# Reading an antibody interface on a bacterial sulfurtransferase

A phenylalanine on an acid-rich helix marked this site on the target, a bacterial sulfurtransferase. Beside it, another helix offered both aliphatic and positively charged side chains.

Target sequence: MASIEVGGQTIELDEEGYLIDLGSWTREIGEALAKEEDVELTDEHWNIIDFLREYYEEYQIAPAVRVLTKAVKKRLGKDKGNSKYLYSLFPYGPGKQACKYAGLPKPTGCV

Starting antibody Fv: VH: QVQLVQSGAEVKKPGASVKVSCKAFGYNFTTSEIHWVRQAPGQGLEWVGWINASSGETNYAQKFQGRVTMTRDTSISTAYMELSRLRSDDTAVYYCARALILLPRLSIWGQGTMVTVSS VL: DIQMTQSPSSVSASVGDRVTIACRASESVDDDLNWYQQRPGKAPQLLIYATNTLKSGVPSRFSGSGSGTDFTLTINSLQPEDFATYYCQQVESSRWTFGGGTKLEIK

This is the structural model for those sequences.
Amino acid sequence: MASIEVGGQTIELDEEGYLIDLGSWTREIGEALAKEEDVELTDEHWNIIDFLREYYEEYQIAPAVRVLTKAVKKRLGKDKGNSKYLYSLFPYGPGKQACKYAGLPKPTGCV
Amino acid sequence: QVQLVQSGAEVKKPGASVKVSCKAFGYNFTTSEIHWVRQAPGQGLEWVGWINASSGETNYAQKFQGRVTMTRDTSISTAYMELSRLRSDDTAVYYCARALILLPRLSIWGQGTMVTVSS
Amino acid sequence: DIQMTQSPSSVSASVGDRVTIACRASESVDDDLNWYQQRPGKAPQLLIYATNTLKSGVPSRFSGSGSGTDFTLTINSLQPEDFATYYCQQVESSRWTFGGGTKLEIK
């Protein structure tokens, strides 16, 4: 069982670094999880993370990557509504990294 | 909890300006758009414009071009709308409302600020 | 700018009735159409987004349909709390616009 320290609290993680208690998530925890992978969360990252959290609240499942890219294309333009943009923010896998930092379960069907 | 809290009611004379504030709580202010919507007594909703809380980019309804200015202060998670050269038909409740950048819907509304323009 | 036209401007109905409110856009807004409910003296509340998706907590008697330029809000089996003003809103373009509103009154 892994953990990180955030704001003086020990936060429990699973073996892959995902938050165990999803209800305990905070923005500070999201930033700490990203920092463990050498990712500094910018406003562009937070656009994606906030989308994932709102989508999960409504549907109780993380969106497929194409749902995410469609939303990005529509709101931010087609130059960003693609995998290349998402990998520029989340180089080790946009679905995995974004869900991890968002405090959501590991995406189904992704490795 | 996520909420928007607006400044209090204002009474202004014609020709003056008013600046309404909208402070955000409980979410990442910089991933949102703050929209301003007004409603004159007995009338419908009228979109005034919006500001991107991150970039500061604005877009105003044609009717308000040249009279409205929207700004924000990211350090205190607050958006502002200033309306100048007020006239009596600017009397309305002014709402701020949030849309997340990738979620085009006004999911959170402020309580409204009554602006009364009278001599 | 995209003009949004609602009809009727008002409707009188009884508890238990089914009501349909129309909203027409001057050009296609794809499925980027939201509905809001406003009670007198209160801020508007999001009811439906993306044409037909109910916001969490909205009763299933509300439904939305349409695409492109023609949209409807339907309320099945009206309840006393449903008597309010309803607004459609397009969010396809960079300048968002509301319809003129439909006031739903008890008969």

All structures and binding changes described here were predicted by a computational model rather than observed. Numbering is sequential along each chain, not by an antibody scheme. Antibody residues carry the label VH or VL, and unlabelled residues belong to the target.

At the start, VH Leu102 in CDR-H3 lay among Asn47, Ile48, Phe51, Val72, Arg75 and Leu76. Nearby, VH Glu33 formed a salt bridge with Arg75, while VL Asp31 and VL Asp32 paired with Lys74.

## The basic edge at Lys74 and Arg75

Round 1 changed VL aspartate 32 to glutamate in CDR-L1 and came out about level in the prediction. The longer acid kept the packing and salt bridge with Lys74, and VL Thr53 gained contact with Tyr59. Either acid apparently served here, and the starting design remained the current lead.

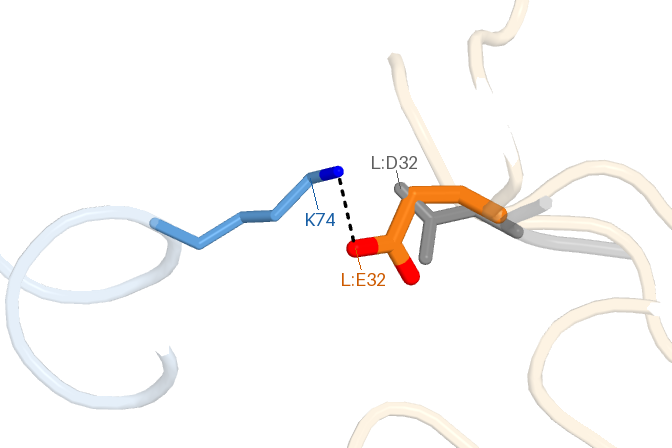
VL aspartate 32 to glutamate beside Lys74, with the old side chain gray, the new one orange and the target blue. Each close-up shows one of several predicted models, with close polar atoms joined by dashes; the discussion ignores those that don't recur across predictions.

Round 2 combined VH glutamate 33 to lysine in CDR-H1 with VH leucine 100 to methionine in CDR-H3. The pair was expected to hurt and was dropped. The old residues had met Arg75 and Glu54, respectively, but the variant could not be placed reliably. Repulsion between lysine and Arg75 was a plausible cause, although neither replacement was tested alone.

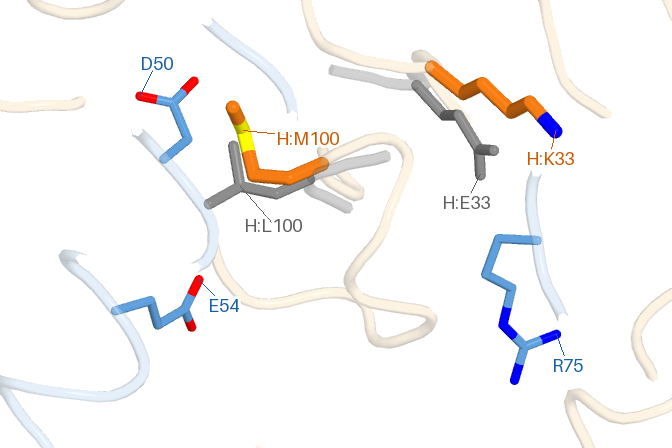
VH leucine 100 to methionine and VH glutamate 33 to lysine, with Asp50, Glu54 and Arg75.

## The acidic face from Asp43 to Glu58

In round 3, VH leucine 100 to asparagine and VL serine 56 to arginine came out ahead in the prediction, and both entered the current lead. The asparagine added a hydrogen bond to Glu54, where leucine had only packed. In CDR-L2, the serine had merely grazed Glu58, whereas VL Arg56 hydrogen-bonded to the backbone of Glu57 and used its own backbone to bond with Glu58. VH Arg105 also gained a salt bridge to Glu54. Either replacement could have supplied the benefit.

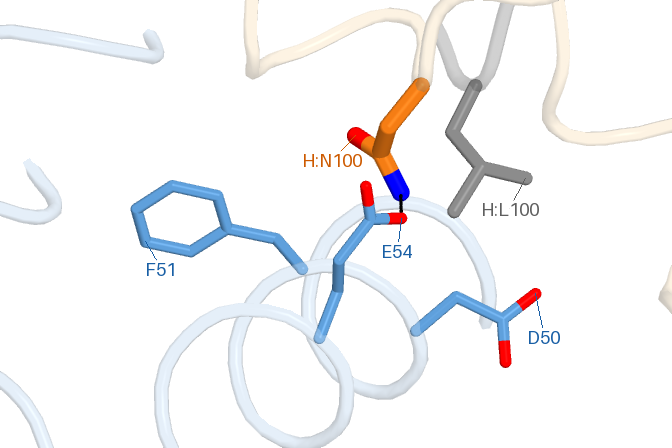
VH leucine 100 to asparagine near Asp50, Phe51 and Glu54.

Round 4 altered CDR-H1 with VH tyrosine 27 to asparagine, VH threonine 30 to arginine and VH threonine 31 to serine. Together they were expected to help, and all were kept. Unlike the tyrosine, VH Asn27 held steady contact with Arg27, including a backbone hydrogen bond. VH Ser31 retained the bond to Asp50 without the packing on Trp46, while VH Asn28 lost its bond to Asp50. VH Arg30 only brushed Asp43 and Asn47, though its charge may have suited the acidic surroundings.

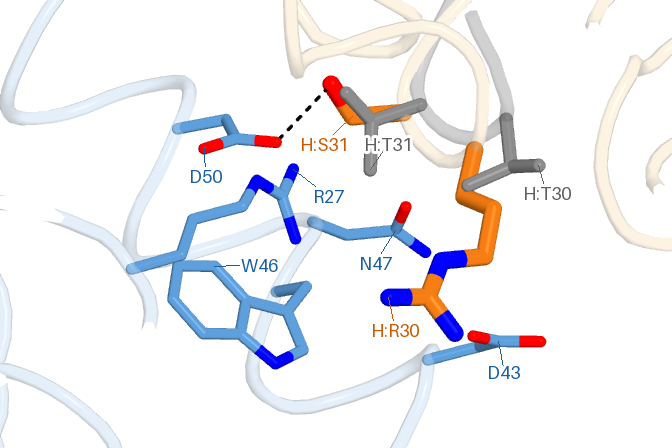
VH threonine 31 to serine and VH threonine 30 to arginine, with Arg27, Asp43, Trp46, Asn47 and Asp50.

Round 5, VH asparagine 28 to histidine with VH arginine 30 to threonine, came out behind the current lead in the prediction. Histidine, like asparagine, made only glancing contact with Asp50 and Glu54, and the threonine found a hydrogen bond to Arg27. Removing a positive charge near Asp43 may have outweighed that bond.

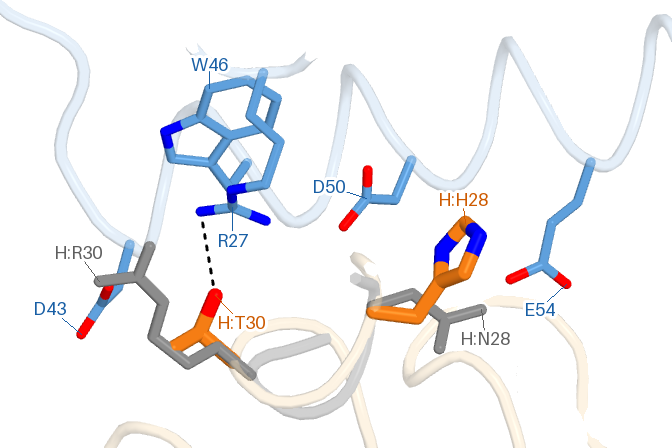
VH arginine 30 to threonine and VH asparagine 28 to histidine, with Arg27, Asp43, Asp50 and Glu54.

## Phe51 and its surroundings

Round 6 changed VH leucine 102 to aspartate and VH leucine 103 to tyrosine. This was expected to hurt badly, and neither was kept. Both leucines had rested against Phe51, with VH Leu102 also reaching Ala71, Val72, Arg75 and Leu76. No dependable pose emerged for the variant. Burying a carboxylate among nonpolar groups is costly, but the bulkier tyrosine could also have contributed.

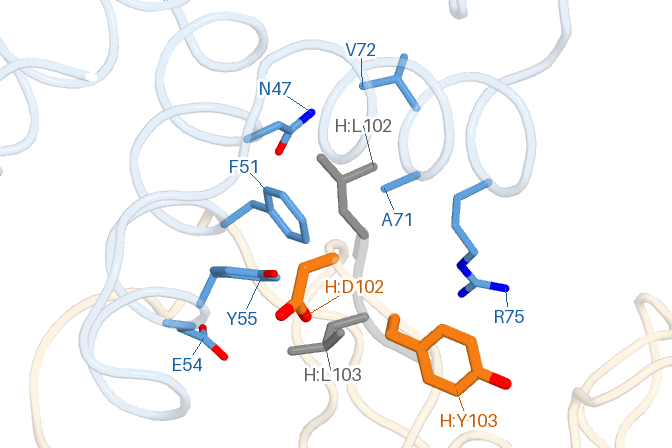
VH leucine 102 to aspartate and VH leucine 103 to tyrosine, laid onto the earlier pose near Phe51, Ala71, Val72 and Arg75.

Round 7 joined VH serine 31 to glycine, VH asparagine 100 to methionine and VL aspartate 32 to glutamate. The prediction put it far behind the current lead. Glycine gave up the hydrogen bond to Asp50, and methionine traded the bond to Glu54 for packing on Asp50 and Glu54. Both VL salt bridges to Lys74 disappeared, as did one between VH Arg105 and Glu58. Since the glutamate alone had been neutral earlier, suspicion fell on the VH replacements or the combination.

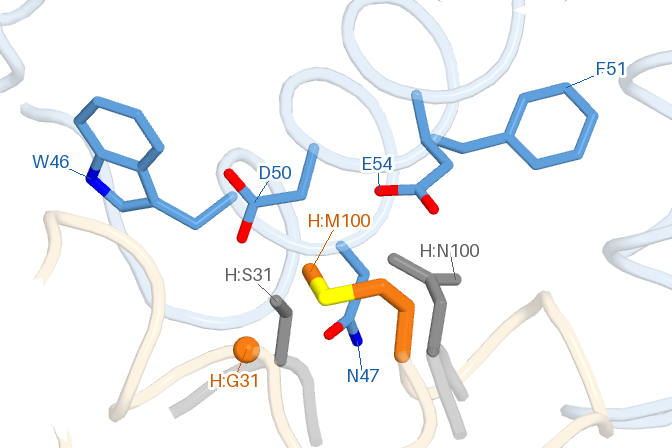
VH asparagine 100 to methionine and VH serine 31 to glycine, with Trp46, Asp50, Phe51 and Glu54.

In round 8, VH arginine 105 to glutamine and VL arginine 56 to glycine were expected to hurt and were set aside. The glutamine lost CDR-H3's salt bridge to Glu58. The glycine kept the backbone bond to Glu58 but not the bond to Glu57. Although VL Lys55 now paired with Glu58, shedding two positive charges probably matched this acidic patch less well.

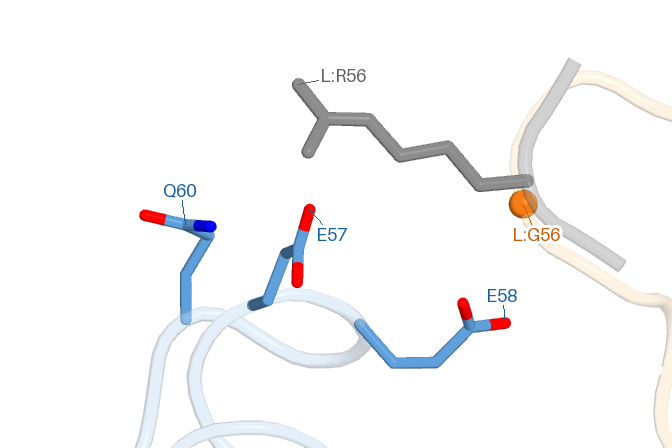
VL arginine 56 to glycine beside Glu57, Glu58 and Gln60.

Round 9 tried VH serine 31 to arginine with VH leucine 102 to phenylalanine and came out far behind the current lead in the prediction. The antibody shifted on the target. The phenylalanine still touched Phe51 but lay against Glu54, Tyr55 and Glu58, away from Val72 and Leu76, and the arginine paired with Glu57 in place of serine's bond to Asp50. VL acids gained salt bridges to Lys70 and Lys73, while hydrogen bonds to Arg27, Asp43 and Glu54 broke. One or both larger side chains may not have fitted the original arrangement.

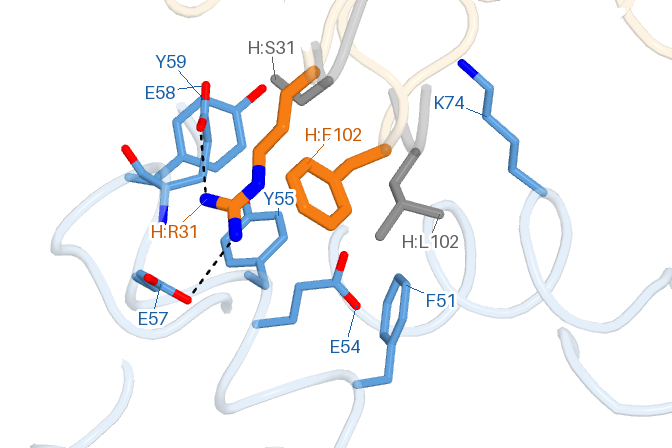
VH leucine 102 to phenylalanine and VH serine 31 to arginine, with the old binder laid onto the new pose near Phe51, Glu54, Tyr55 and Glu57.

## Glu54 and the charged rim

Round 10 brought VH asparagine 28 to arginine and VH leucine 103 to isoleucine. The pair was expected to help and joined the current lead. Where asparagine had scarcely reached the target, VH Arg28 lay along Asp50 and Glu54 and formed a salt bridge with Glu57, despite the like charge of nearby Arg53. Isoleucine preserved the contact with Phe51. The new contacts pointed toward the arginine, but its effect was not isolated.

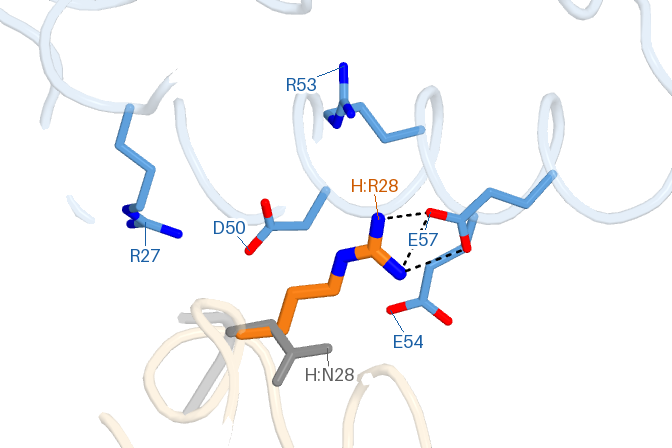
VH asparagine 28 to arginine, with Arg27, Asp50, Arg53, Glu54 and Glu57.

Round 11 returned VH arginine 30 to threonine and VL arginine 56 to serine. It came out far behind in the prediction, so both arginines stayed. In the current lead, VH Arg30 by now formed a salt bridge with Asp43, which threonine could not replace. The serine kept the backbone bond to Glu58. As in rounds 5 and 8, removing positive charge near target acids seemed costly.

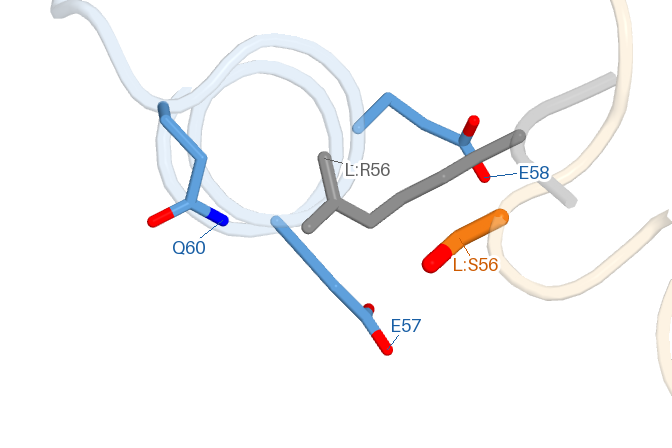
VL arginine 56 to serine beside Glu57, Glu58 and Gln60.

Round 12 made a single replacement, VH asparagine 100 to leucine, which came out ahead in the prediction and was carried forward. Leucine surrendered the hydrogen bond to Glu54 but packed against both Asp50 and Glu54. VH Leu102 gained contact with Ile48, VH Ile103 with Glu54 and VL Tyr49 with Glu58, although VH Ile101 lost some packing. Fit apparently mattered more here than one polar bond, which suggested that round 3 had owed its gain to VL Arg56.

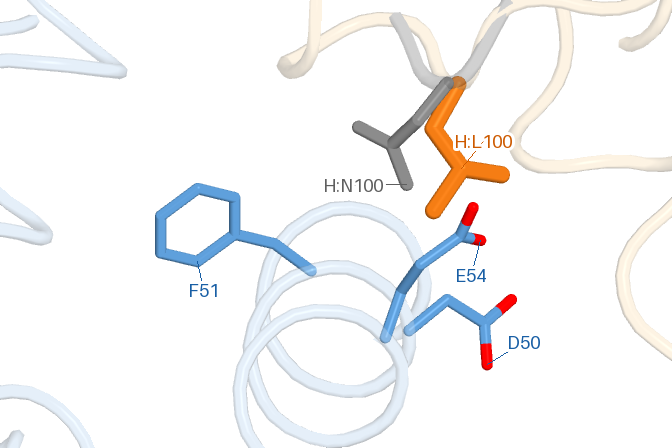
VH asparagine 100 to leucine near Asp50, Phe51 and Glu54.

In round 13, VH arginine 28 to tyrosine, VH glutamate 33 to tyrosine and VH isoleucine 103 to lysine were expected to hurt greatly, and none was retained. VH Tyr28 packed broadly and hydrogen-bonded to Glu57, but the arginine's salt bridges to Glu54 and Glu57 were gone. VH Tyr33 lost the pairing with Arg75. VH Lys103 kept contact with Phe51 and bridged to Glu54, apparently without making up for those losses.

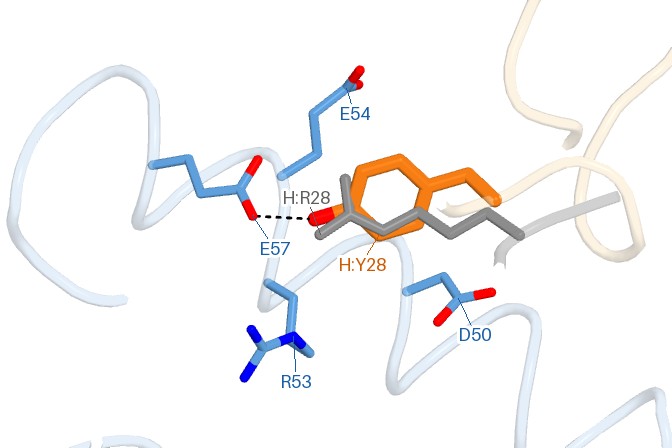
VH arginine 28 to tyrosine, with Asp50, Arg53, Glu54 and Glu57.

Round 14 combined VH serine 54 to threonine, VH leucine 100 to asparagine and VH serine 107 to glutamine. In the prediction it fell far behind the current lead. The threonine, in CDR-H2, touched Asp43 without serine's hydrogen bond. The asparagine regained its bond to Glu54 but lost the packing on Asp50, and VH Leu102 slipped from Ile48. The glutamine in CDR-H3 stayed peripheral. Round 12 implicated the asparagine, though not necessarily for the whole loss.

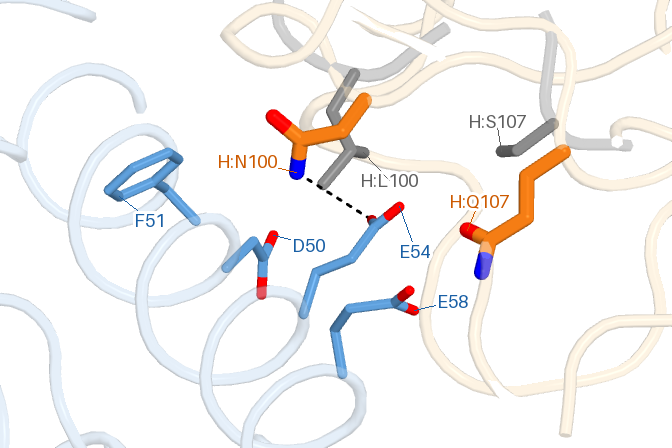
VH leucine 100 to asparagine and VH serine 107 to glutamine, with Asp50, Phe51, Glu54 and Glu58.

Round 15 changed VH arginine 30 to asparagine, VH arginine 98 to phenylalanine and VL aspartate 32 to alanine. The set was expected to hurt and was discarded. Each replacement removed a salt bridge, to Asp43, Glu54 and Lys74 respectively, and VL Asp31 also let go of Lys74. A new bridge from VH Arg105 to Glu54 seemed too little to compensate.

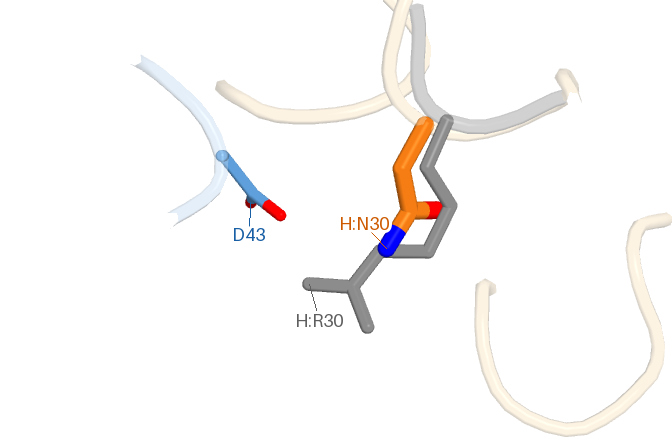
VH arginine 30 to asparagine beside Asp43.

## The whole interface

The best design came from round 12 and stood far ahead of the start in the prediction. It carried VH Asn27, VH Arg28, VH Arg30, VH Ser31, VH Ile103 and VL Arg56, with VH Leu100 restored.

Final sequence: VH: QVQLVQSGAEVKKPGASVKVSCKAFGNRFRSSEIHWVRQAPGQGLEWVGWINASSGETNYAQKFQGRVTMTRDTSISTAYMELSRLRSDDTAVYYCARALILIPRLSIWGQGTMVTVSS VL: DIQMTQSPSSVSASVGDRVTIACRASESVDDDLNWYQQRPGKAPQLLIYATNTLKRGVPSRFSGSGSGTDFTLTINSLQPEDFATYYCQQVESSRWTFGGGTKLEIK

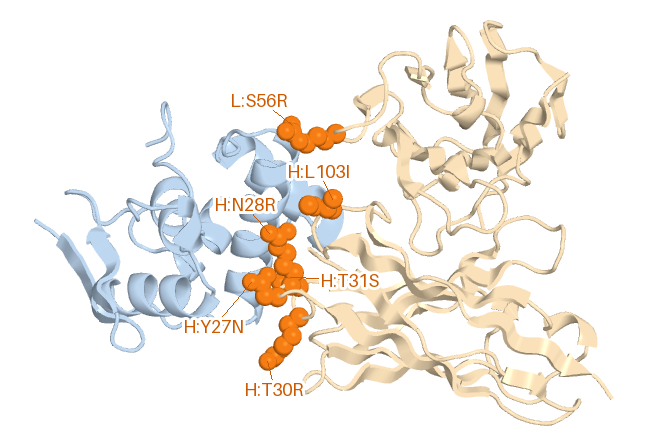
The final complex, with the target pale blue, the binder pale orange and side chains that differ from the start as orange spheres.

The predictions favored an aliphatic center: VH Leu102 among Ile48, Phe51, Val72 and Leu76, VH Ile103 on Phe51, and VH Leu100 across Asp50 and Glu54. Around it they favored complementary charge, with VH Arg28, VH Arg30, VH Arg98 and VL Arg56 along the acidic face, VH Glu33 at Arg75, and VL Asp31 and VL Asp32 at Lys74. Small hydroxyl side chains, VH Ser31 and VH Ser54, suited Asp50 and Asp43.

Most of this evidence came from combined replacements. Within that limit, the predictions argued against charge or aromatic bulk at VH position 102, against stripping the rim of its charges, and against trading leucine's packing at VH position 100 for a hydrogen bond.